Scientist: The target is a GrxA family glutaredoxin: MYAVIFGRPGCPYCVRAKELAEKLTEERDDFNYRYVDIHAEGISKDDLSKTVGKPVETVPQIFLDEKHIGGCTDFEAYAREHLFQ

The starting minibinder is: SKKIIEKVKEKVKERAKNLTEDEEEFLDDFILIVKYELKKGKDFLFDFTLEDFYNGYKESGEYSEEEIKEMFKKFDMEELMKEVKEIANQ

This is the structural model for those sequences.
């Protein structure tokens, strides 16, 4: 399973999502992730919305195996139900 | 860097009297951000601005712009950032 997290500096939910992904990588041999800093990469909210396929105004935005799952709370819920059992 | 974070927590604690739940979370989030930037290296923390905090909090979606502005004033975030960078430079 491969996660992509779009985030930015100074974003508390972005840090929490990244820490959750780090924990999953430590506990599972089949989990890897990439963190994309949208500021460093020059990715606008419009660019991010096109990638997601709908308007988004917040970070983080998280994909699992190329499927958009939502933000930090959605990632936490998914991990709790499917990835730590 | 554990020493640095413990000193940062003490500066945050000096501001943490009679807080609402949202205000406590705001300051916990500040510590989280400082810890994360410091983990990347001291240069990342030194280059980190109040504008970076403001925009990061805003785009995280947890707080309204009005709440962020009120908390920045209440906690004197400019002075807090200055103190954090002084601690990290020691």
């Amino acid at each position: 399973m491969y996660a992509v997290i779009f985030g930015r500096p100074g974003c508390p939910y972005c840090v929490r999502a990244k820490e959750l992904a780090e924990k999953l990588t430590e506990e599972r041999d089949d989990f890897n992730y990439r963190y994309v800093d949208i500021h460093a990469e020059g990715i606008s909210k419009d660019d991010l919305s096109k990638t997601v396929g709908k308007p988004v105004e917040t970070v983080p935005q998280i994909f699992l195996d190329e499927k958009h799952i939502g933000g930090c709370t959605d990632f936490e819920a998914y991990a709790r139900e499917h990835l730590f059992q | 860097s554990k020493k640095i974070i413990e000193k940062v927590k003490e500066k945050v604690k000096e501001r943490a009297k009679n807080l609402t739940e949202d205000e406590e979370e705001f300051l916990d989030d500040f510590i989280l951000i400082v810890k994360y930037e410091l983990k990347k290296g001291k240069d990342f923390l030194f280059d980190f601005t109040l504008e970076d905090f403001y925009n990061g909090y805003k785009e995280s979606g947890e707080y309204s712009e009005e709440e962020i502005k009120e908390m920045f004033k209440k906690f004197d975030m400019e002075e807090l950032m200055k103190e954090v960078k002084e601690i990290a430079n020691q």

Colleague: Every structure and outcome here is a computed prediction, not a measurement.

Scientist: What does Tyr36Phe/Tyr57Arg do to the binder?

Colleague: Predicted affinity is far lower, and no reliable complex emerges. In the parent sequence, Tyr36 rests against the target's Val15 and Lys18, and Tyr57 against its Pro12. Either replacement could be responsible.

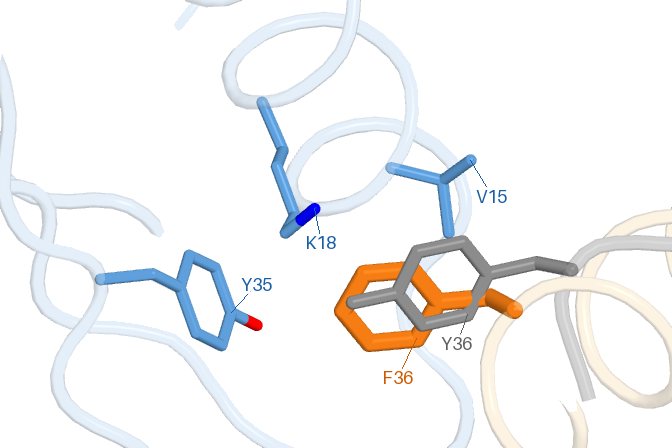
Tyr36Phe, with the old side chain gray, the new one orange, and target Val15, Lys18 and Tyr35 blue. Here and below, any dashes link polar atoms that lie close in one sampled model; the text follows the consensus of the predictions, so the two can differ.

Scientist: And Ile33Arg?

Colleague: A large predicted loss. Ile33 covers the target's Gly10, Cys11 and Pro12, whereas the mutant has no dependable placement. That compact patch probably cannot accommodate a long, charged side chain.

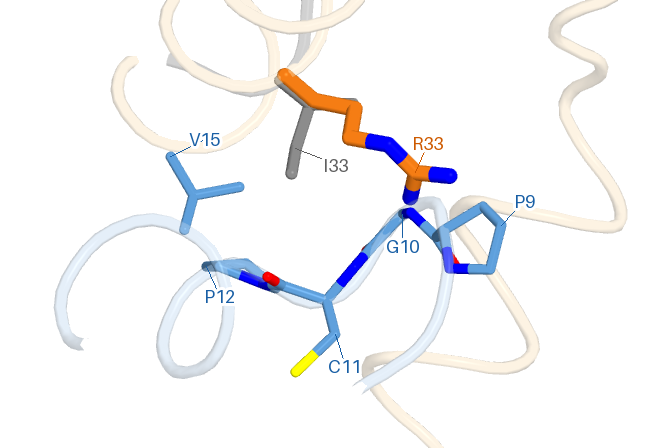
Ile33Arg overlaid on the parent pose, with target Gly10, Cys11 and Pro12.

Scientist: How about Tyr36Val/Gly56Leu?

Colleague: It is predicted to bind much more weakly, with no clear docking position. Gly56 grazes the target from Arg8 to Pro12, so leucine may crowd that stretch, though losing the binder's Tyr36 ring could also matter.

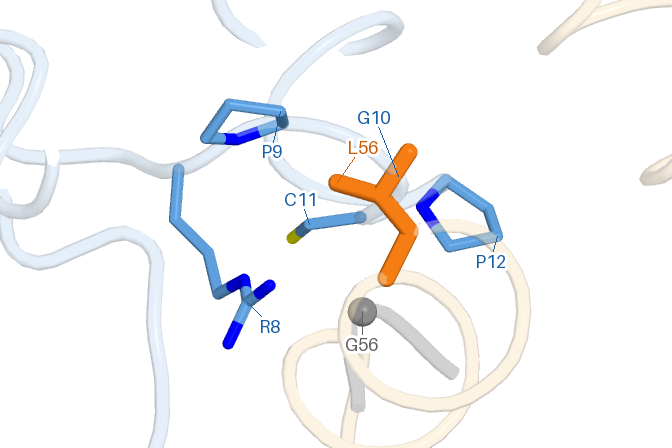
Gly56Leu overlaid on the parent pose, with target Arg8 through Pro12.

Scientist: What about Gly56Glu alone?

Colleague: Predicted affinity is much lower, and the binding mode becomes uncertain. Glycine has no side chain, which probably lets the binder's helix approach the target more closely than glutamate allows.

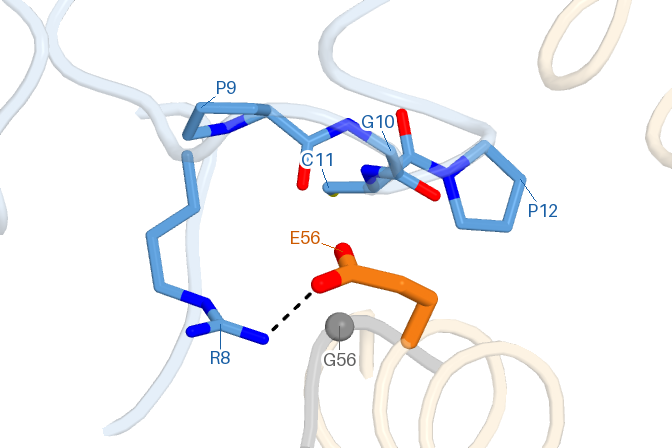
Gly56Glu beside target Arg8 through Pro12.

Scientist: And Ile31Val?

Colleague: Predicted affinity is essentially unchanged. Neither residue keeps a contact with the target, and the smaller side chain seems tolerated. The parent sequence is still the starting one.

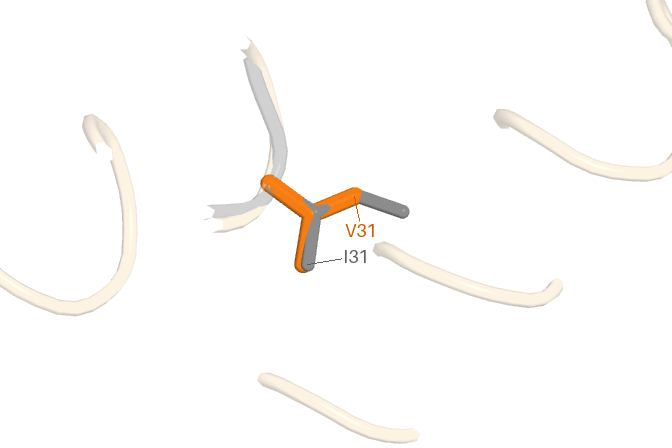
Ile31Val, with no target residue close enough to draw.

Scientist: What happens with Leu32Phe/Glu59Val?

Colleague: The predicted loss is large, with no trustworthy complex. Leu32 lies against the target's Val15 and Arg16, while Glu59 forms salt bridges with its Arg8 and Lys45. Valine cannot pair with those charges and phenylalanine may be too bulky, but the effects are not separated.

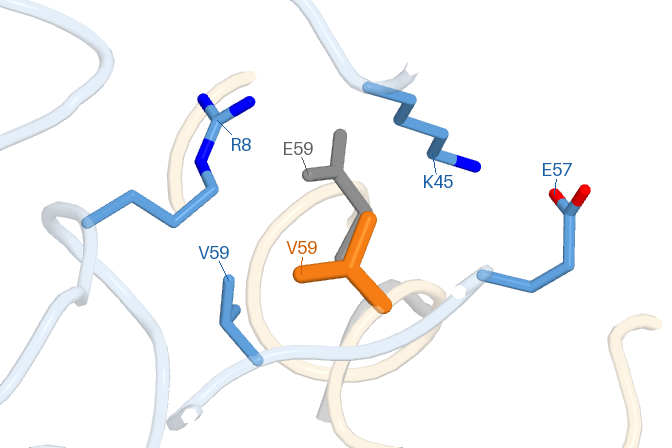
Glu59Val with target Arg8, Lys45, Glu57 and Val59.

Scientist: And Gly56Tyr?

Colleague: This mutant is predicted to bind far more weakly and cannot be placed reliably. As with leucine and glutamate, there is probably no room for it against the target's Arg8 to Pro12 stretch.

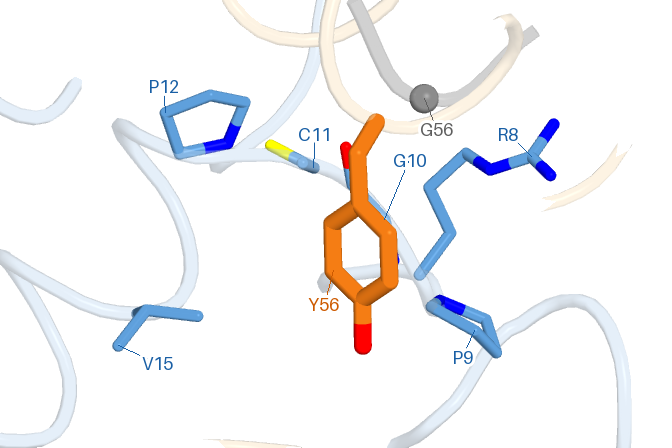
Gly56Tyr overlaid on the parent pose, with target Arg8 through Pro12.

Scientist: What does Glu59Asp/Glu62Ser give?

Colleague: A predicted gain, making it the parent sequence. The shorter Asp59 keeps the salt bridges to target Arg8 and Lys45 and the backbone hydrogen bond to target Val59. Ser62 only brushes target Tyr13, which Glu62 leans on. Elsewhere, binder Tyr36 gains a hydrogen bond to target Lys18, and binder Glu25 loses its salt bridge to target Arg16. Neither replacement can be credited alone.

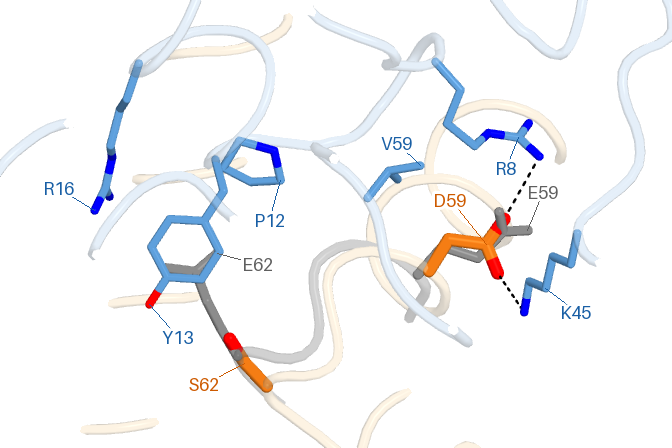
Glu59Asp/Glu62Ser with target Arg8, Tyr13, Lys45 and Val59.

Scientist: How does Asp29Tyr/Leu32Ile compare with that?

Colleague: Its predicted affinity is lower. Tyr29 reaches target Tyr13 but trades the salt bridge with target Arg16 for a hydrogen bond. Ile32 keeps target Val15 and loses Pro12, and binder Tyr36 loses its hydrogen bond. Weaker charge pairing or looser packing may be the cause.

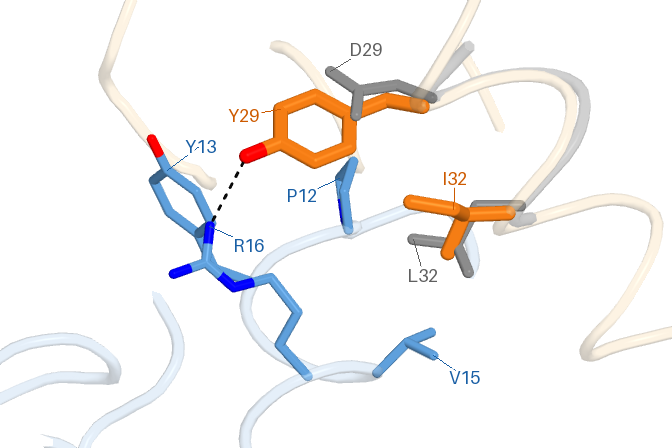
Asp29Tyr/Leu32Ile with target Pro12, Tyr13, Val15 and Arg16.

Scientist: And Tyr57Met/Asp59Asn?

Colleague: A predicted loss. Met57 preserves the backbone hydrogen bond to target Gly10 and the contact with target Pro12. Neutral Asn59 hydrogen-bonds to target Lys45 but forms no salt bridges, and binder Tyr36 again loses its hydrogen bond. The missing charge is a plausible cause, though methionine may contribute.

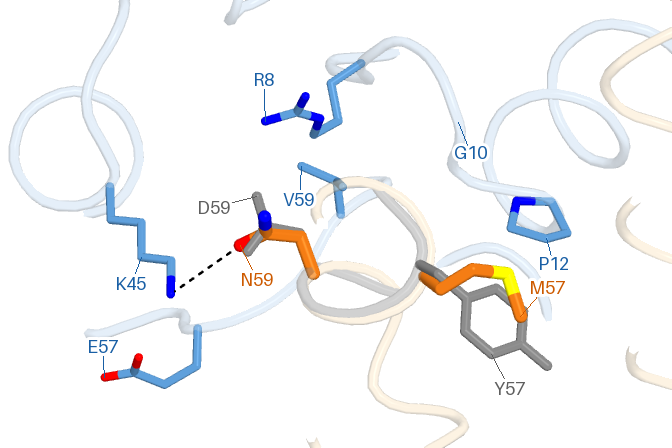
Tyr57Met/Asp59Asn with target Arg8, Gly10, Pro12 and Lys45.

Scientist: What about Ile33Val?

Colleague: It is predicted to bind more tightly and becomes the parent sequence. Val33 still covers the target's Gly10 and Pro12 but leaves Cys11. Binder Phe53 now meets target Gly10, and binder Ser62 hydrogen-bonds to target Tyr13, although binder Tyr36 gives up its hydrogen bond. A slightly smaller hydrophobic side chain may let its neighbours settle closer.

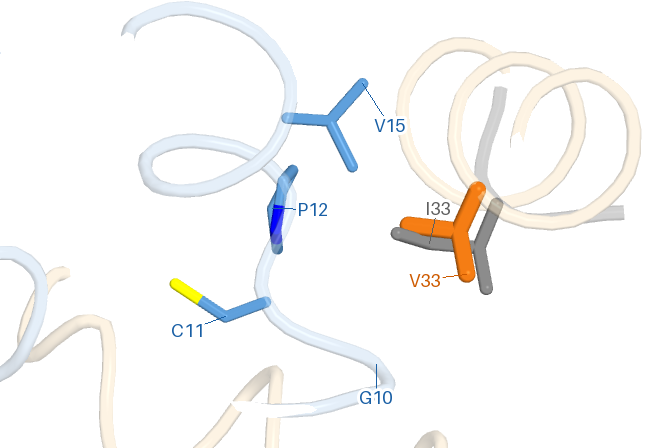
Ile33Val with target Gly10, Cys11, Pro12 and Val15.

Scientist: And Phe53Ile/Asp59Lys?

Colleague: Predicted affinity is far lower, with no convincing bound arrangement. Lysine would bring a positive charge toward the target's Arg8 and Lys45, probably repelling them. Removing the Phe53 ring from target Gly10 may add to the cost.

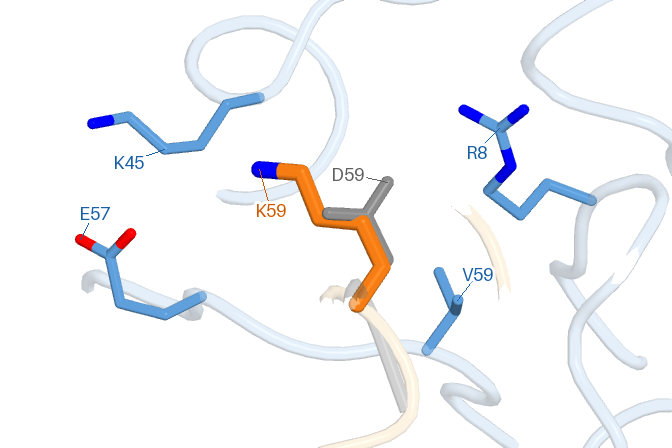
Asp59Lys with target Arg8, Lys45, Glu57 and Val59.

Scientist: How does Tyr36Asp/Ser62Gln fare?

Colleague: It is predicted to bind more weakly. Asp36 still touches target Val15 and swaps packing against target Lys18 for a salt bridge. Gln62 rests on target Pro12 and Tyr13 without serine's hydrogen bond. Binder Glu25 regains its salt bridge, but binder Leu32 leaves target Pro12 and binder Phe53 leaves target Gly10, suggesting a looser fit.

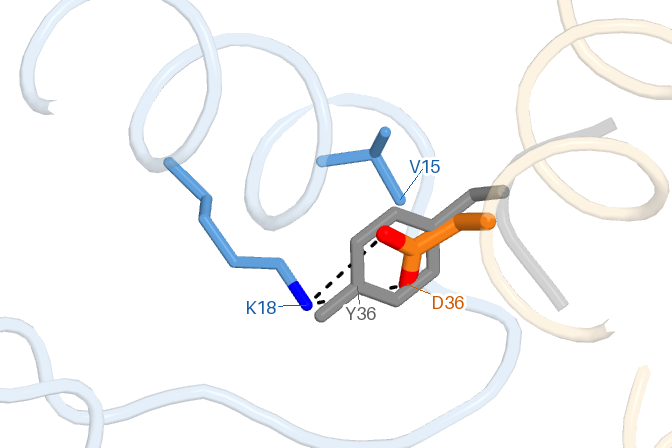
Tyr36Asp with target Val15 and Lys18.

Scientist: And Tyr36Asp/Ser62Glu?

Colleague: Also a predicted loss. Glu62 keeps the hydrogen bond to target Tyr13, Asp36 pairs with target Lys18, and binder Lys39 pairs with target Glu19. The added salt bridges apparently do not make up for losing the tyrosine ring and binder Phe53's contact.

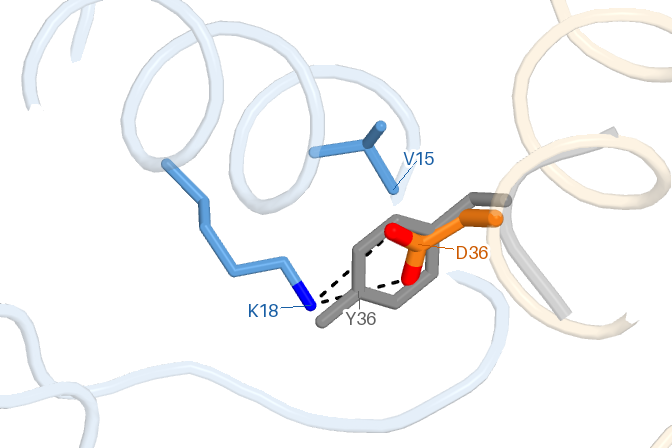
Tyr36Asp beside target Val15 and Lys18.

Scientist: What about Phe46Leu/Ser62Gln?

Colleague: Predicted affinity is about the same, so the parent sequence stays. Binder position 46 makes no lasting target contact either way. Gln62 lies against target Tyr13 instead of hydrogen-bonding to it, which suggests that bond is dispensable.

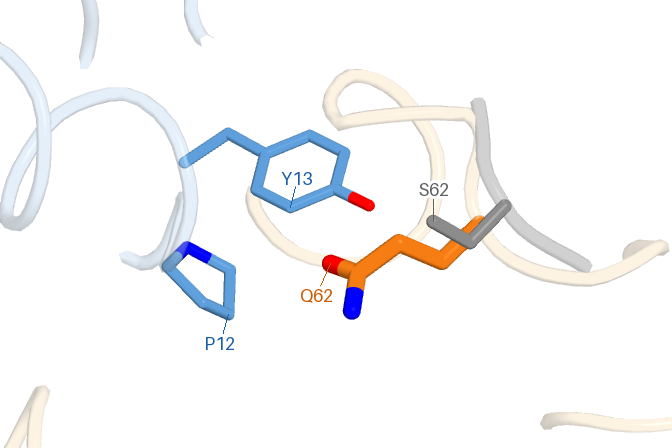
Ser62Gln with target Pro12 and Tyr13.

Scientist: And Tyr36Asp by itself?

Colleague: Predicted affinity is lower. The salt bridge to target Lys18 appears again, and binder Phe53 again leaves target Gly10. This replacement could therefore account for both paired losses. The target's Val15 and the hydrocarbon stem of its Lys18 seem to prefer a broad ring to a short acid.

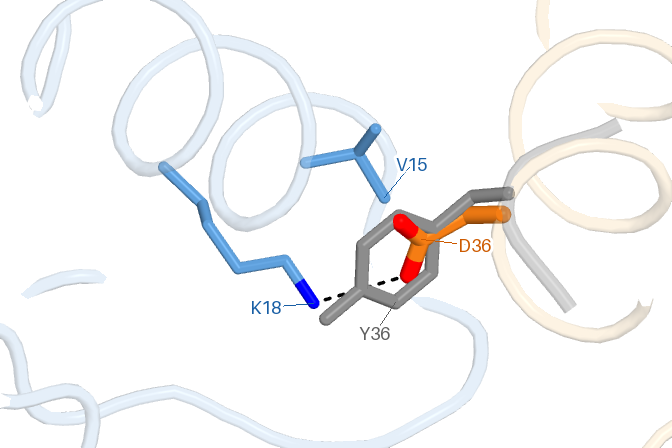
Tyr36Asp facing target Val15 and Lys18.

Scientist: What does Leu32Ile/Tyr36Asp do?

Colleague: It brings a large predicted loss. Ile32 touches target Pro12 and Val15 as leucine does, and Asp36 pairs with target Lys18, but binder Lys40 now sits near that same positive charge. Isoleucine appears to deepen the loss, perhaps through that repulsion or because its branching suits a helix less well.

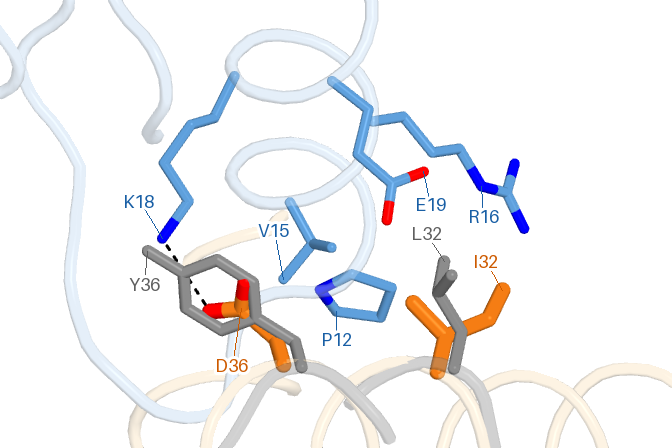
Leu32Ile/Tyr36Asp with target Pro12, Val15 and Lys18.

Scientist: And Leu38Asp?

Colleague: The mutant is predicted to bind much more weakly. Neither residue has a stable target contact, yet binder Phe48 loses target Pro9 and binder Phe53 loses target Gly10. A charge here may disturb the binder's own hydrophobic packing, shifting those rings.

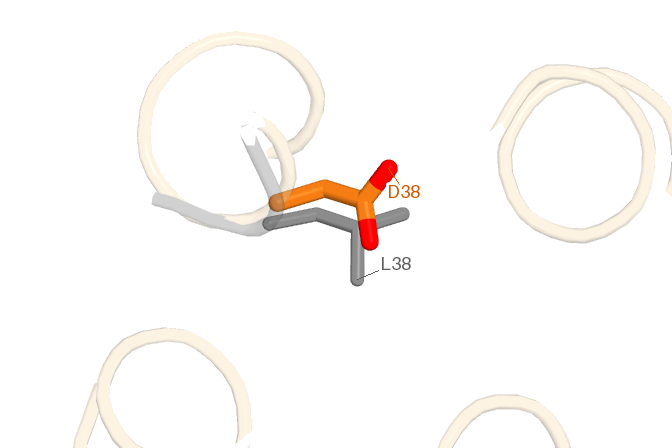
Leu38Asp, with no target residue close enough to draw.

Scientist: How about Phe53Ser/Gly56Trp?

Colleague: Predicted affinity is far lower, and the complex is poorly defined. Serine removes the ring that meets target Gly10, while tryptophan probably collides with the stretch that glycine skims. Both may contribute.

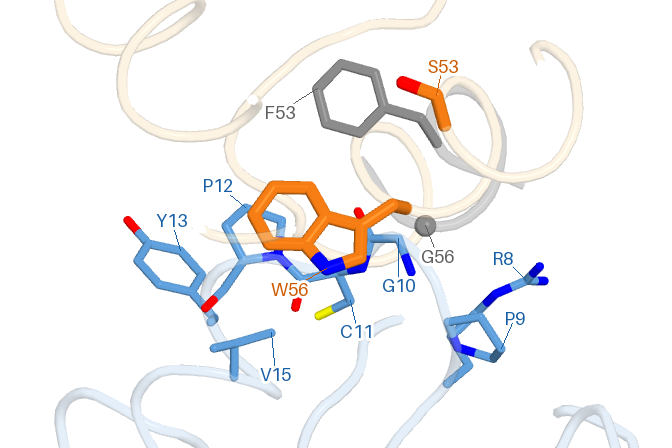
Phe53Ser/Gly56Trp overlaid on the parent pose, with target Arg8 through Tyr13.

Scientist: Which design is best overall?

Colleague: The one carrying Ile33Val/Glu59Asp/Glu62Ser, with a confidently modelled interface and higher predicted affinity than the start: SKKIIEKVKEKVKERAKNLTEDEEEFLDDFILVVKYELKKGKDFLFDFTLEDFYNGYKDSGSYSEEEIKEMFKKFDMEELMKEVKEIANQ

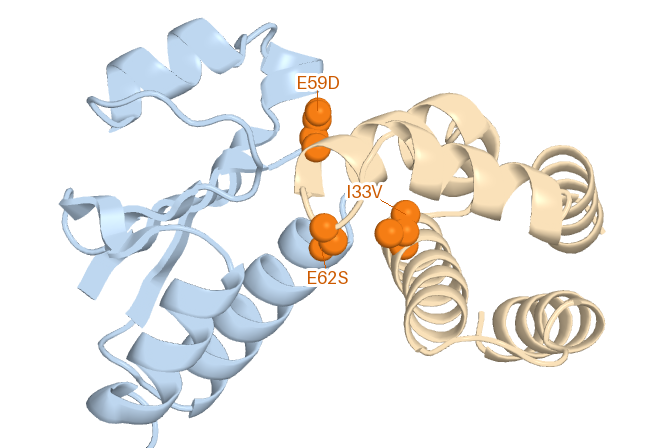
The final complex, with the target pale blue, the binder pale orange and the changed side chains as orange spheres.

Scientist: What does this target want from a binder?

Colleague: The predictions favor close hydrophobic packing around the target's Pro9, Gly10, Pro12 and Val15, supplied by the binder's Leu32, Val33, Phe48, Phe53 and Tyr57, with binder Tyr36 lying across target Val15 and Lys18. Acids flank that patch: binder Asp29 pairs with target Arg16, and binder Asp59 with target Arg8 and Lys45. The binder's backbone at 57 and 59 hydrogen-bonds to target Gly10 and Val59, while its position 62, beside target Tyr13, appears more permissive.

Within the binder, they also favor keeping glycine at 56, a small hydrophobic residue at 33 and the supporting Leu38. They argue against removing or reversing the charge at 59, although those replacements only appear in pairs, and against trading the ring at 36 for aspartate, even when that adds a salt bridge.